# Designing a minibinder against the CXXC motif containing zinc binding protein

The target is the CXXC motif containing zinc binding protein: MVKFALQFKASLENLTQLRPHGEDFRWFLKLKCGNCGEVSDKWQYITLMDSVPLKGGRGSASMVQRCKLCSRENSIDILAASLHPYNAEDSETFKTIVEFECRGLEPIDFQPQAGFAAEGAETGTPFHEINLQEKDWTDYDEKAKESVGIYEVEHRFTKC

The starting minibinder is: QQQQHQSSSSSEYMSQEEIQRKLREYYEKQQQLEQEIQEAFEEMEENRENGYGGSAAIQAALRAYFKYLLKQLSKSRRQTRRLKRQQ

The predicted pose of the binder on its target:
């Protein structure tokens, strides 16, 4: 059983509290089987709402899957207590925003999509349904009368 | 020798002077876009306050133009960041 941290980096403009919103937020990942190295060609997603029992009464995970090549039964779980927002003071640095607990799986890629939320840095103006697929996003803070933005989105995985 | 770098493209190499000139152009464009965005937002708010007398088509056009300006600002900022990587 191995933990992986997903570290997130972006340049923020007039924005803070950037975070996945809701238990239905879709974490799109590419996963590698630790036994045989098989990697799915398709993006798969997990959410906090997903729960699958593990064999032998060992609790549950967000997803259980059998490797198509070696037939090993693997799992990945989102550690809800590890969720952290990406704030204005984090801008342009890597920060862990979530951890995954894995059995036989290694997350090797992440694609941010829709479903992020954030706030105006000085105003608290809420922004919902932020889509980061293009690694950039811009909007307008009506209260501050200025633009807000997220740029140069990057990620990396680190083993814990 | 770095054969991959020599064969990739010589047109991507700009002098530091050219890079700085382009950055100034992008920042000037961004400053203009910021002002236009603020003005477009104010026009949308004025039209919304007159919404009883204003048409839905006019409101939709104003919102589309506002979104267009936001996309142009995002594009210009992306160009700035790409160019800064060449320094």
């Amino acid at each position: 059983m191995v933990k992986f941290a997903l570290q997130f980096k972006a340049s923020l403009e007039n924005l803070t509290q950037l975070r996945p919103h809701g238990e239905d937020f879709r974490w799109f990942l590419k996963l590698k089987c630790g036994n045989c190295g098989e990697v799915s060609d398709k993006w798969q997603y997990i959410t906090l709402m997903d729960s699958v029992p593990l064999k032998g009464g060992r609790g549950s995970a967000s997803m259980v899957q059998r490797c198509k090549l070696c037939s090993r039964e693997n799992s990945i779980d989102i550690l809800a207590a590890s969720l952290h927002p990406y704030n204005a003071e984090d801008s342009e640095t890597f920060k862990t925003i979530v951890e995954f607990e894995c059995r036989g799986l290694e997350p090797i890629d992440f694609q941010p999509q829709a479903g992020f939320a954030a706030e105006g840095a000085e105003t608290g103006t809420p922004f919902h349904e932020i889509n980061l697929q293009e690694k950039d996003w811009t909007d307008y803070d009506e209260k501050a009368k200025e633009s807000v933005g997220i740029y140069e989105v990057e990620h990396r995985f680190t083993k814990c | 020798q770095q054969q991959q770098h020599q064969s990739s493209s010589s047109s991507e190499y700009m002098s530091q002077e050219e890079i700085q000139r382009k950055l100034r152009e992008y920042y000037e464009k961004q400053q203009q876009l910021e002002q236009e965005i603020q003005e477009a937002f104010e026009e949308m708010e004025e039209n919304r306050e007159n919404g009883y007398g204003g048409s839905a088509a006019i409101q939709a056009a104003l919102r589309a133009y506002f979104k267009y300006l936001l996309k142009q600002l995002s594009k210009s900022r992306r160009q700035t960041r790409r160019l800064k990587r060449q320094q």

Nothing here is measured in a lab: every structure and outcome is a computed prediction.

## 1. Arg78→Ser

This swap is predicted to be neutral, so the starting design remains the current lead. The binder's Arg78, on helix 2, forms a salt bridge with the target's Asp136, whereas serine only grazes the target's Glu152. The binder's Arg77 also loses its bridge to the target's Glu13. Neither ion pair seems essential here.

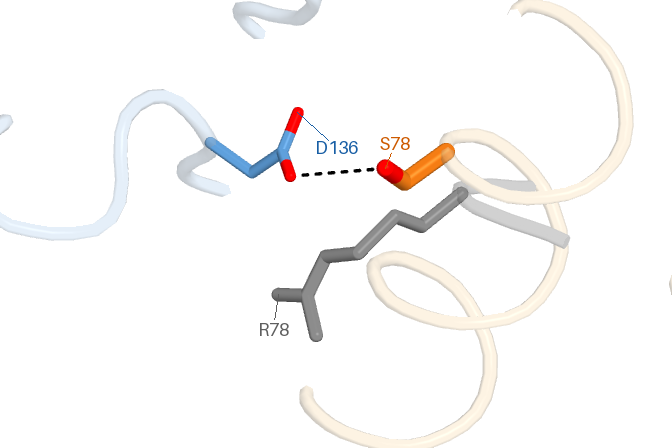
Arg78→Ser near Asp136, with the old side chain in gray, the new one in orange and target residues in blue. Here and below, any dashes link polar atoms that lie close in one sampled model; the text follows the consensus of the predictions, so the two can differ.

## 2. Phe41→Tyr + Leu70→Tyr + Arg78→Glu

The mutant comes out far behind in the prediction and is dropped. In the current lead, Phe41 on helix 1 rests against the target's Tyr140 and Glu142, and Leu70 on helix 2 against its Asp139. Added bulk could disturb that fit, and Glu78 could repel the target's Asp136, but the mutant has no reliable modelled placement and the effects cannot be separated.

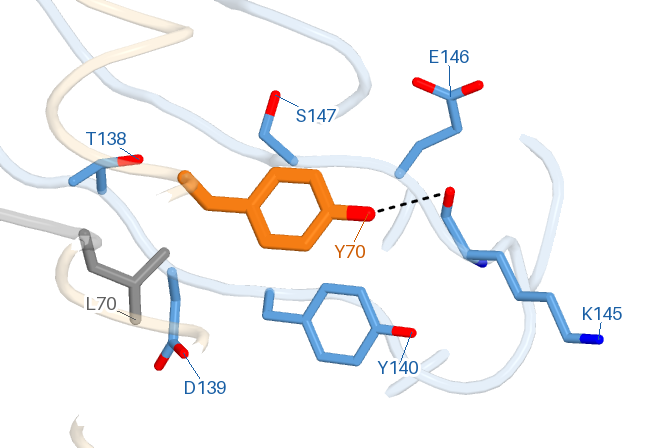
Leu70→Tyr beside the target's Thr138, Asp139 and Tyr140.

## 3. Phe41→Ile + Leu70→Gln + Leu73→Ala

Together these are predicted to be deleterious. They remove an aromatic ring from beside the target's Tyr140, make position 70 polar, and shorten Leu73, which only brushes the target's Thr138 and Ser147. Lost hydrophobic contact is a plausible cause, though the docking is uncertain and no single swap can be blamed.

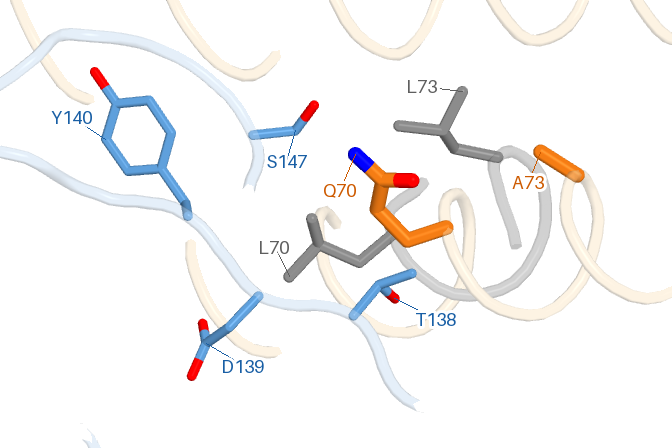
Leu70→Gln and Leu73→Ala near the target's Thr138, Asp139, Tyr140 and Ser147.

## 4. Phe66→Tyr

This mutant is predicted to bind more weakly. Phe66, on helix 2, lies against the target's Tyr140, and tyrosine adds only a hydroxyl. That group may lack room or a hydrogen-bond partner, although the model is too uncertain to show which.

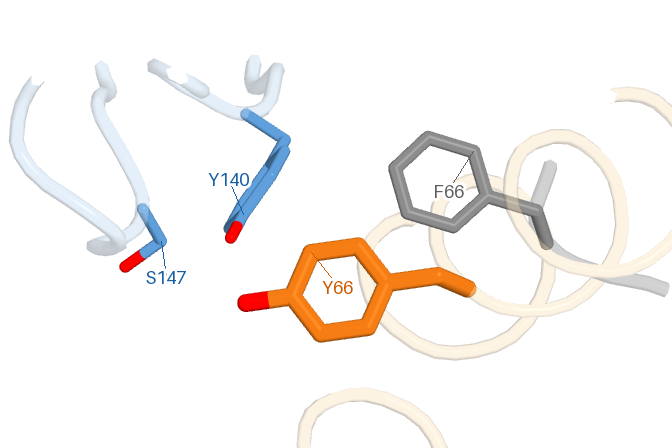
Phe66→Tyr with the target's Tyr140 and Ser147.

## 5. Leu70→Val

Valine comes out behind in the prediction, with no dependable binding geometry. It is shorter than leucine and less suited to a helix, so it may fail to preserve the contact with the target's Asp139.

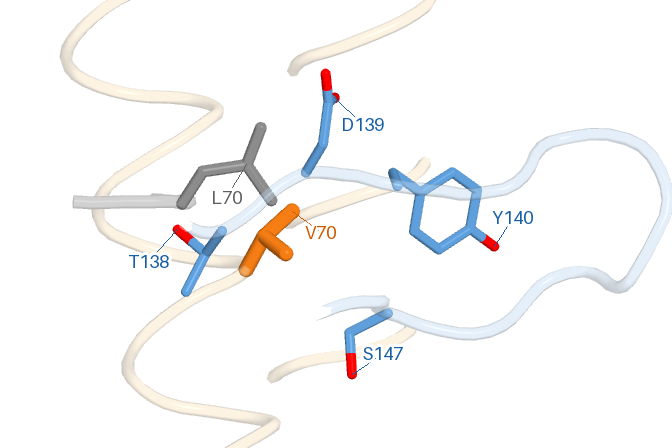
Leu70→Val near the target's Thr138, Asp139 and Tyr140.

## 6. Glu34→Tyr + Phe66→Tyr + Arg78→Lys

The combination is predicted to be deleterious. It removes a helix 1 negative charge near the target's Glu13 and keeps position 78 positive, but includes Phe66→Tyr, already unfavorable alone. With no trustworthy complex to inspect, the other two swaps cannot be judged.

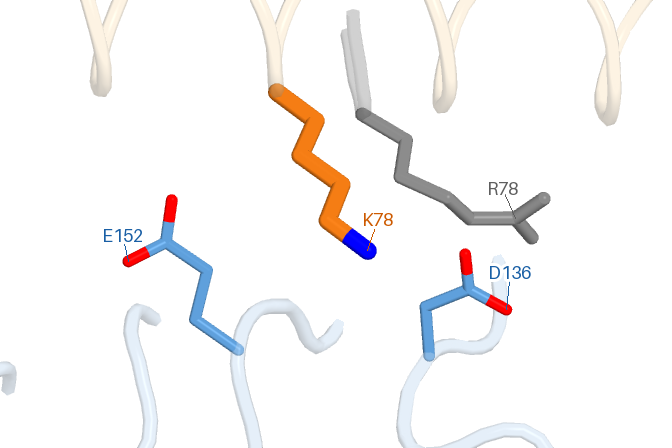
Arg78→Lys with the target's Asp136 and Glu152.

## 7. Ile37→Arg

Weaker binding is predicted, and the mutant's position on the target is unresolved. Ile37, on helix 1, joins Phe41 and Phe66 around the target's Tyr140. A long, charged side chain probably fits poorly in that hydrophobic cluster.

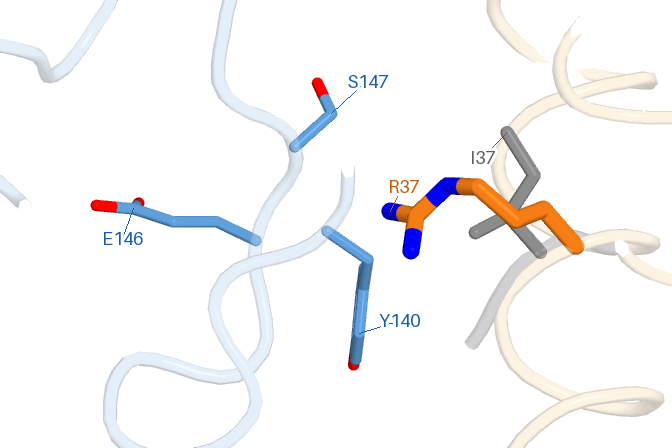
Ile37→Arg, overlaid on the earlier design's pose, near the target's Tyr140, Glu146 and Ser147.

## 8. Leu70→Lys

Lysine here is predicted to be deleterious. Leu70 touches the target's Asp139, so a salt bridge might seem available, but the model finds no convincing arrangement. As with valine, the likelier lesson is that leucine's shape matters, even beside an acidic residue.

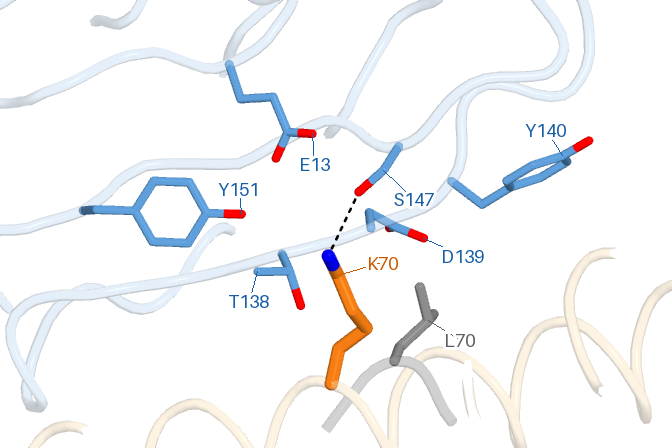
Leu70→Lys near the target's Thr138, Asp139 and Tyr140.

## 9. Leu70→Tyr

On its own, this swap comes out far behind in the prediction, again without a credible docking. The ring may be too large for the space beside the target's Asp139. It could account for mutant 2's result, though that does not clear the other swaps there.

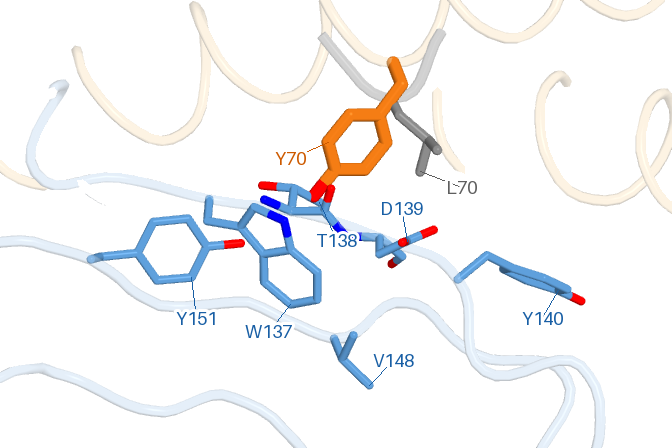
Leu70→Tyr, overlaid on the earlier design's pose, near the target's Thr138, Asp139 and Tyr140.

## 10. Arg77→Ala

The mutant is predicted to bind more weakly. Arg77, on helix 2, bridges to the target's Glu13, hydrogen-bonds to its Ser147 and Tyr151, and leans on Tyr151. The new complex is uncertain, but alanine can offer neither that reach nor those polar contacts.

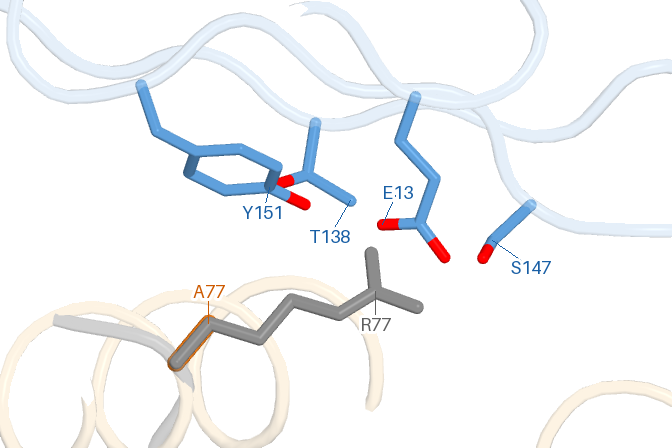
Arg77→Ala, overlaid on the earlier design's pose, with the target's Glu13, Ser147 and Tyr151.

## 11. Arg81→Tyr

This swap is predicted to be strongly beneficial, and the mutant becomes the current lead. Arg81, on helix 2, touches the target's Tyr151 and Glu152 without forming a salt bridge. Tyrosine keeps both contacts, extends to the target's Ser11 and Glu13, and hydrogen-bonds to Glu13. The binder's Arg85 also gains a bridge to the target's Glu154. A flat ring probably covers these strands better than a flexible chain.

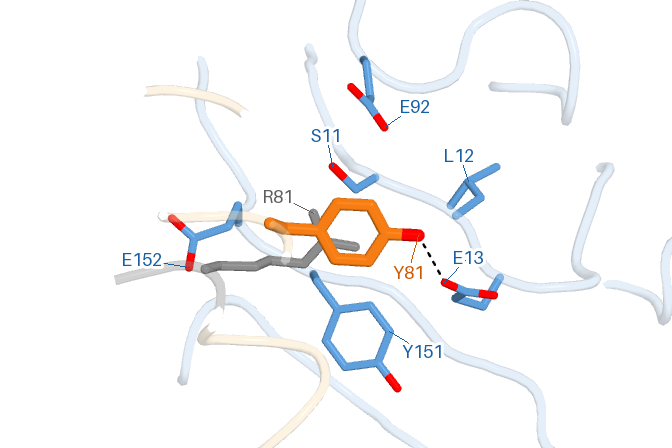
Arg81→Tyr among the target's Ser11, Glu13, Tyr151 and Glu152.

## 12. Glu34→Trp + Arg78→Glu + Arg85→Tyr

Much weaker binding is predicted, so the Tyr81 design stays. In it, Glu34 hydrogen-bonds to the target's Ser147, while Arg78 and Arg85 pair with the target's Asp136 and Glu154. Removing two positive charges and introducing an acid opposite this acidic surface may be costly, as may tryptophan's bulk. The poorly defined complex cannot distinguish these causes.

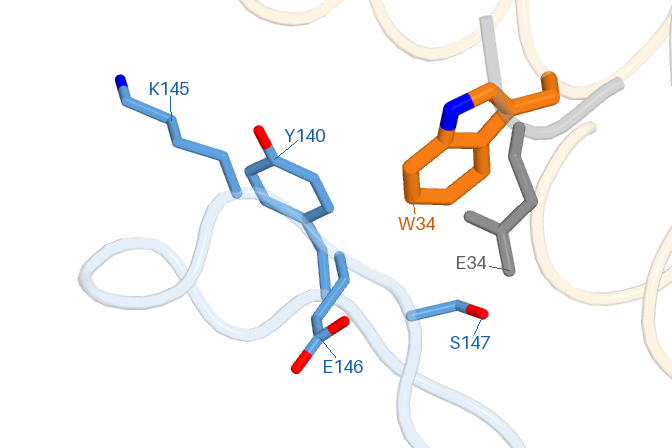
Glu34→Trp near the target's Tyr140, Lys145, Glu146 and Ser147.

## 13. Gln2→Asn

The swap is predicted to be neutral and is not kept. Position 2 lies in the binder's N-terminal loop, where neither residue makes lasting contact with the target.

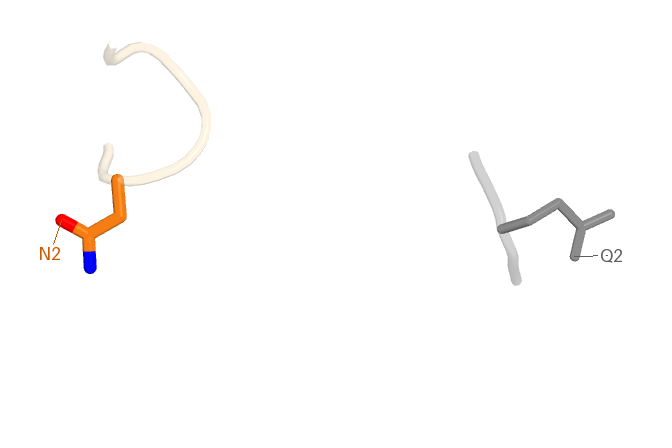
Gln2→Asn, with the old binder overlaid on the new pose and no target residue close enough to draw.

## 14. Ser74→Arg

Predicted to bind more tightly, this mutant becomes the current lead. Ser74, on helix 2, hydrogen-bonds to the target's Thr138. Arginine instead lies along Thr138 and Asp136, forms salt bridges with the target's Glu134 and Asp136, and hydrogen-bonds to the Asp136 backbone. The binder's Arg78 gains a bridge to Glu134, while its Arg82 loses one to the target's Glu152. Length and positive charge appear to suit this acidic patch.

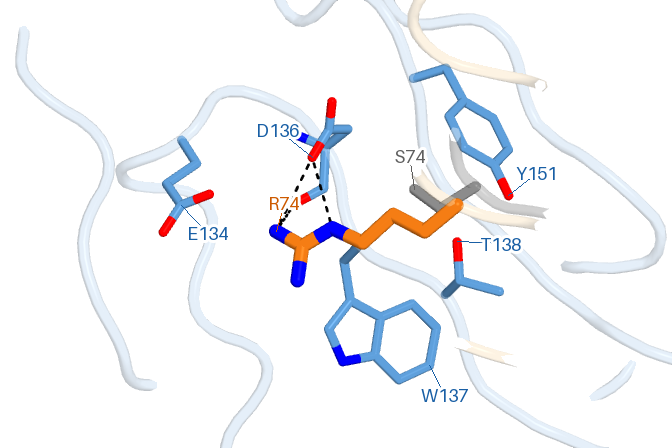
Ser74→Arg with the target's Glu134, Asp136 and Thr138.

## 15. Glu34→Met + Lys67→Arg + Arg77→Lys

The mutant comes out ahead in the prediction and becomes the current lead. Glu34 only skims the target's Ser147, whereas methionine settles against its Tyr140, Glu146 and Ser147. Lys77 gives up arginine's hydrogen bonds to the target's Ser147 and Tyr151, but still touches Glu13 and Tyr151 and forms a salt bridge with Glu13. Position 67 has no stable target contact before or after.

Elsewhere, the binder's Gln38 gains contact with Tyr140 and a hydrogen bond to the target's Lys145 backbone, and its Leu73 meets Thr138. The binder's Leu70 loses contact with Tyr140, and its Tyr81 loses the Glu13 hydrogen bond and the Glu152 contact. Better packing at position 34 may help, but none of the three swaps is tested alone.

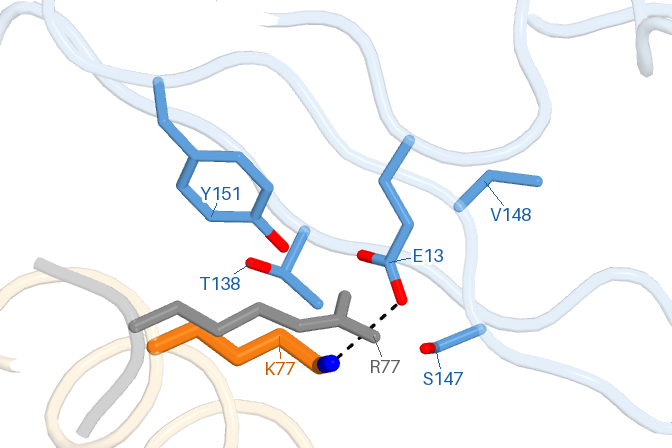
Arg77→Lys with the target's Glu13, Ser147 and Tyr151.

## The best design

The best design carries Glu34→Met + Lys67→Arg + Ser74→Arg + Arg77→Lys + Arg81→Tyr. It comes out far ahead of the start in the prediction, with a confidently modelled interface.

Its sequence is: QQQQHQSSSSSEYMSQEEIQRKLREYYEKQQQLMQEIQEAFEEMEENRENGYGGSAAIQAALRAYFRYLLKQLRKSKRQTYRLKRQQ

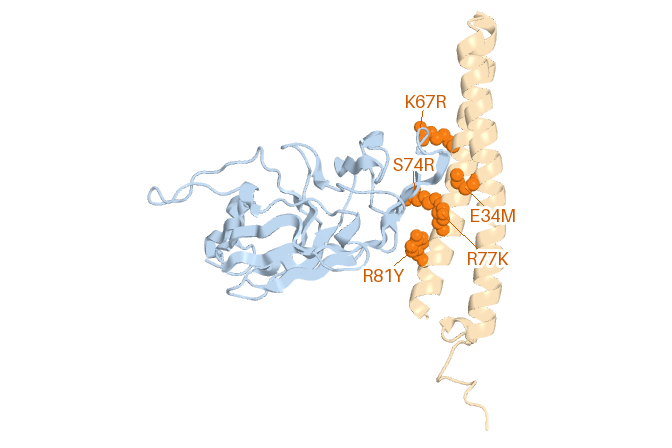
The final complex, with the target in pale blue, the binder in pale orange and side chains that differ from the start as orange spheres.

## What this target wants from a binder

The predictions favor a hydrophobic cradle for the target's Tyr140, built from the binder's Ile37, Phe41 and Phe66 and joined by Met34 and Gln38. Next to it, position 70 prefers leucine against the target's Asp139. The largest gain from a single swap comes from tyrosine at 81, over the target's Ser11 and Tyr151.

Along helix 2, they also favor long, positive side chains: arginine at 74 for the target's Glu134 and Asp136, and lysine or arginine at 77 for its Glu13 and Tyr151. The binder's Arg78, Arg82 and Arg85 add salt bridges, although Arg78 is dispensable in the starting design.

The predictions argue against arginine at 37, tyrosine at 66, alanine at 77, and valine, lysine or especially tyrosine at 70. Glutamate at 78 is suspect too, but it appears only alongside other swaps.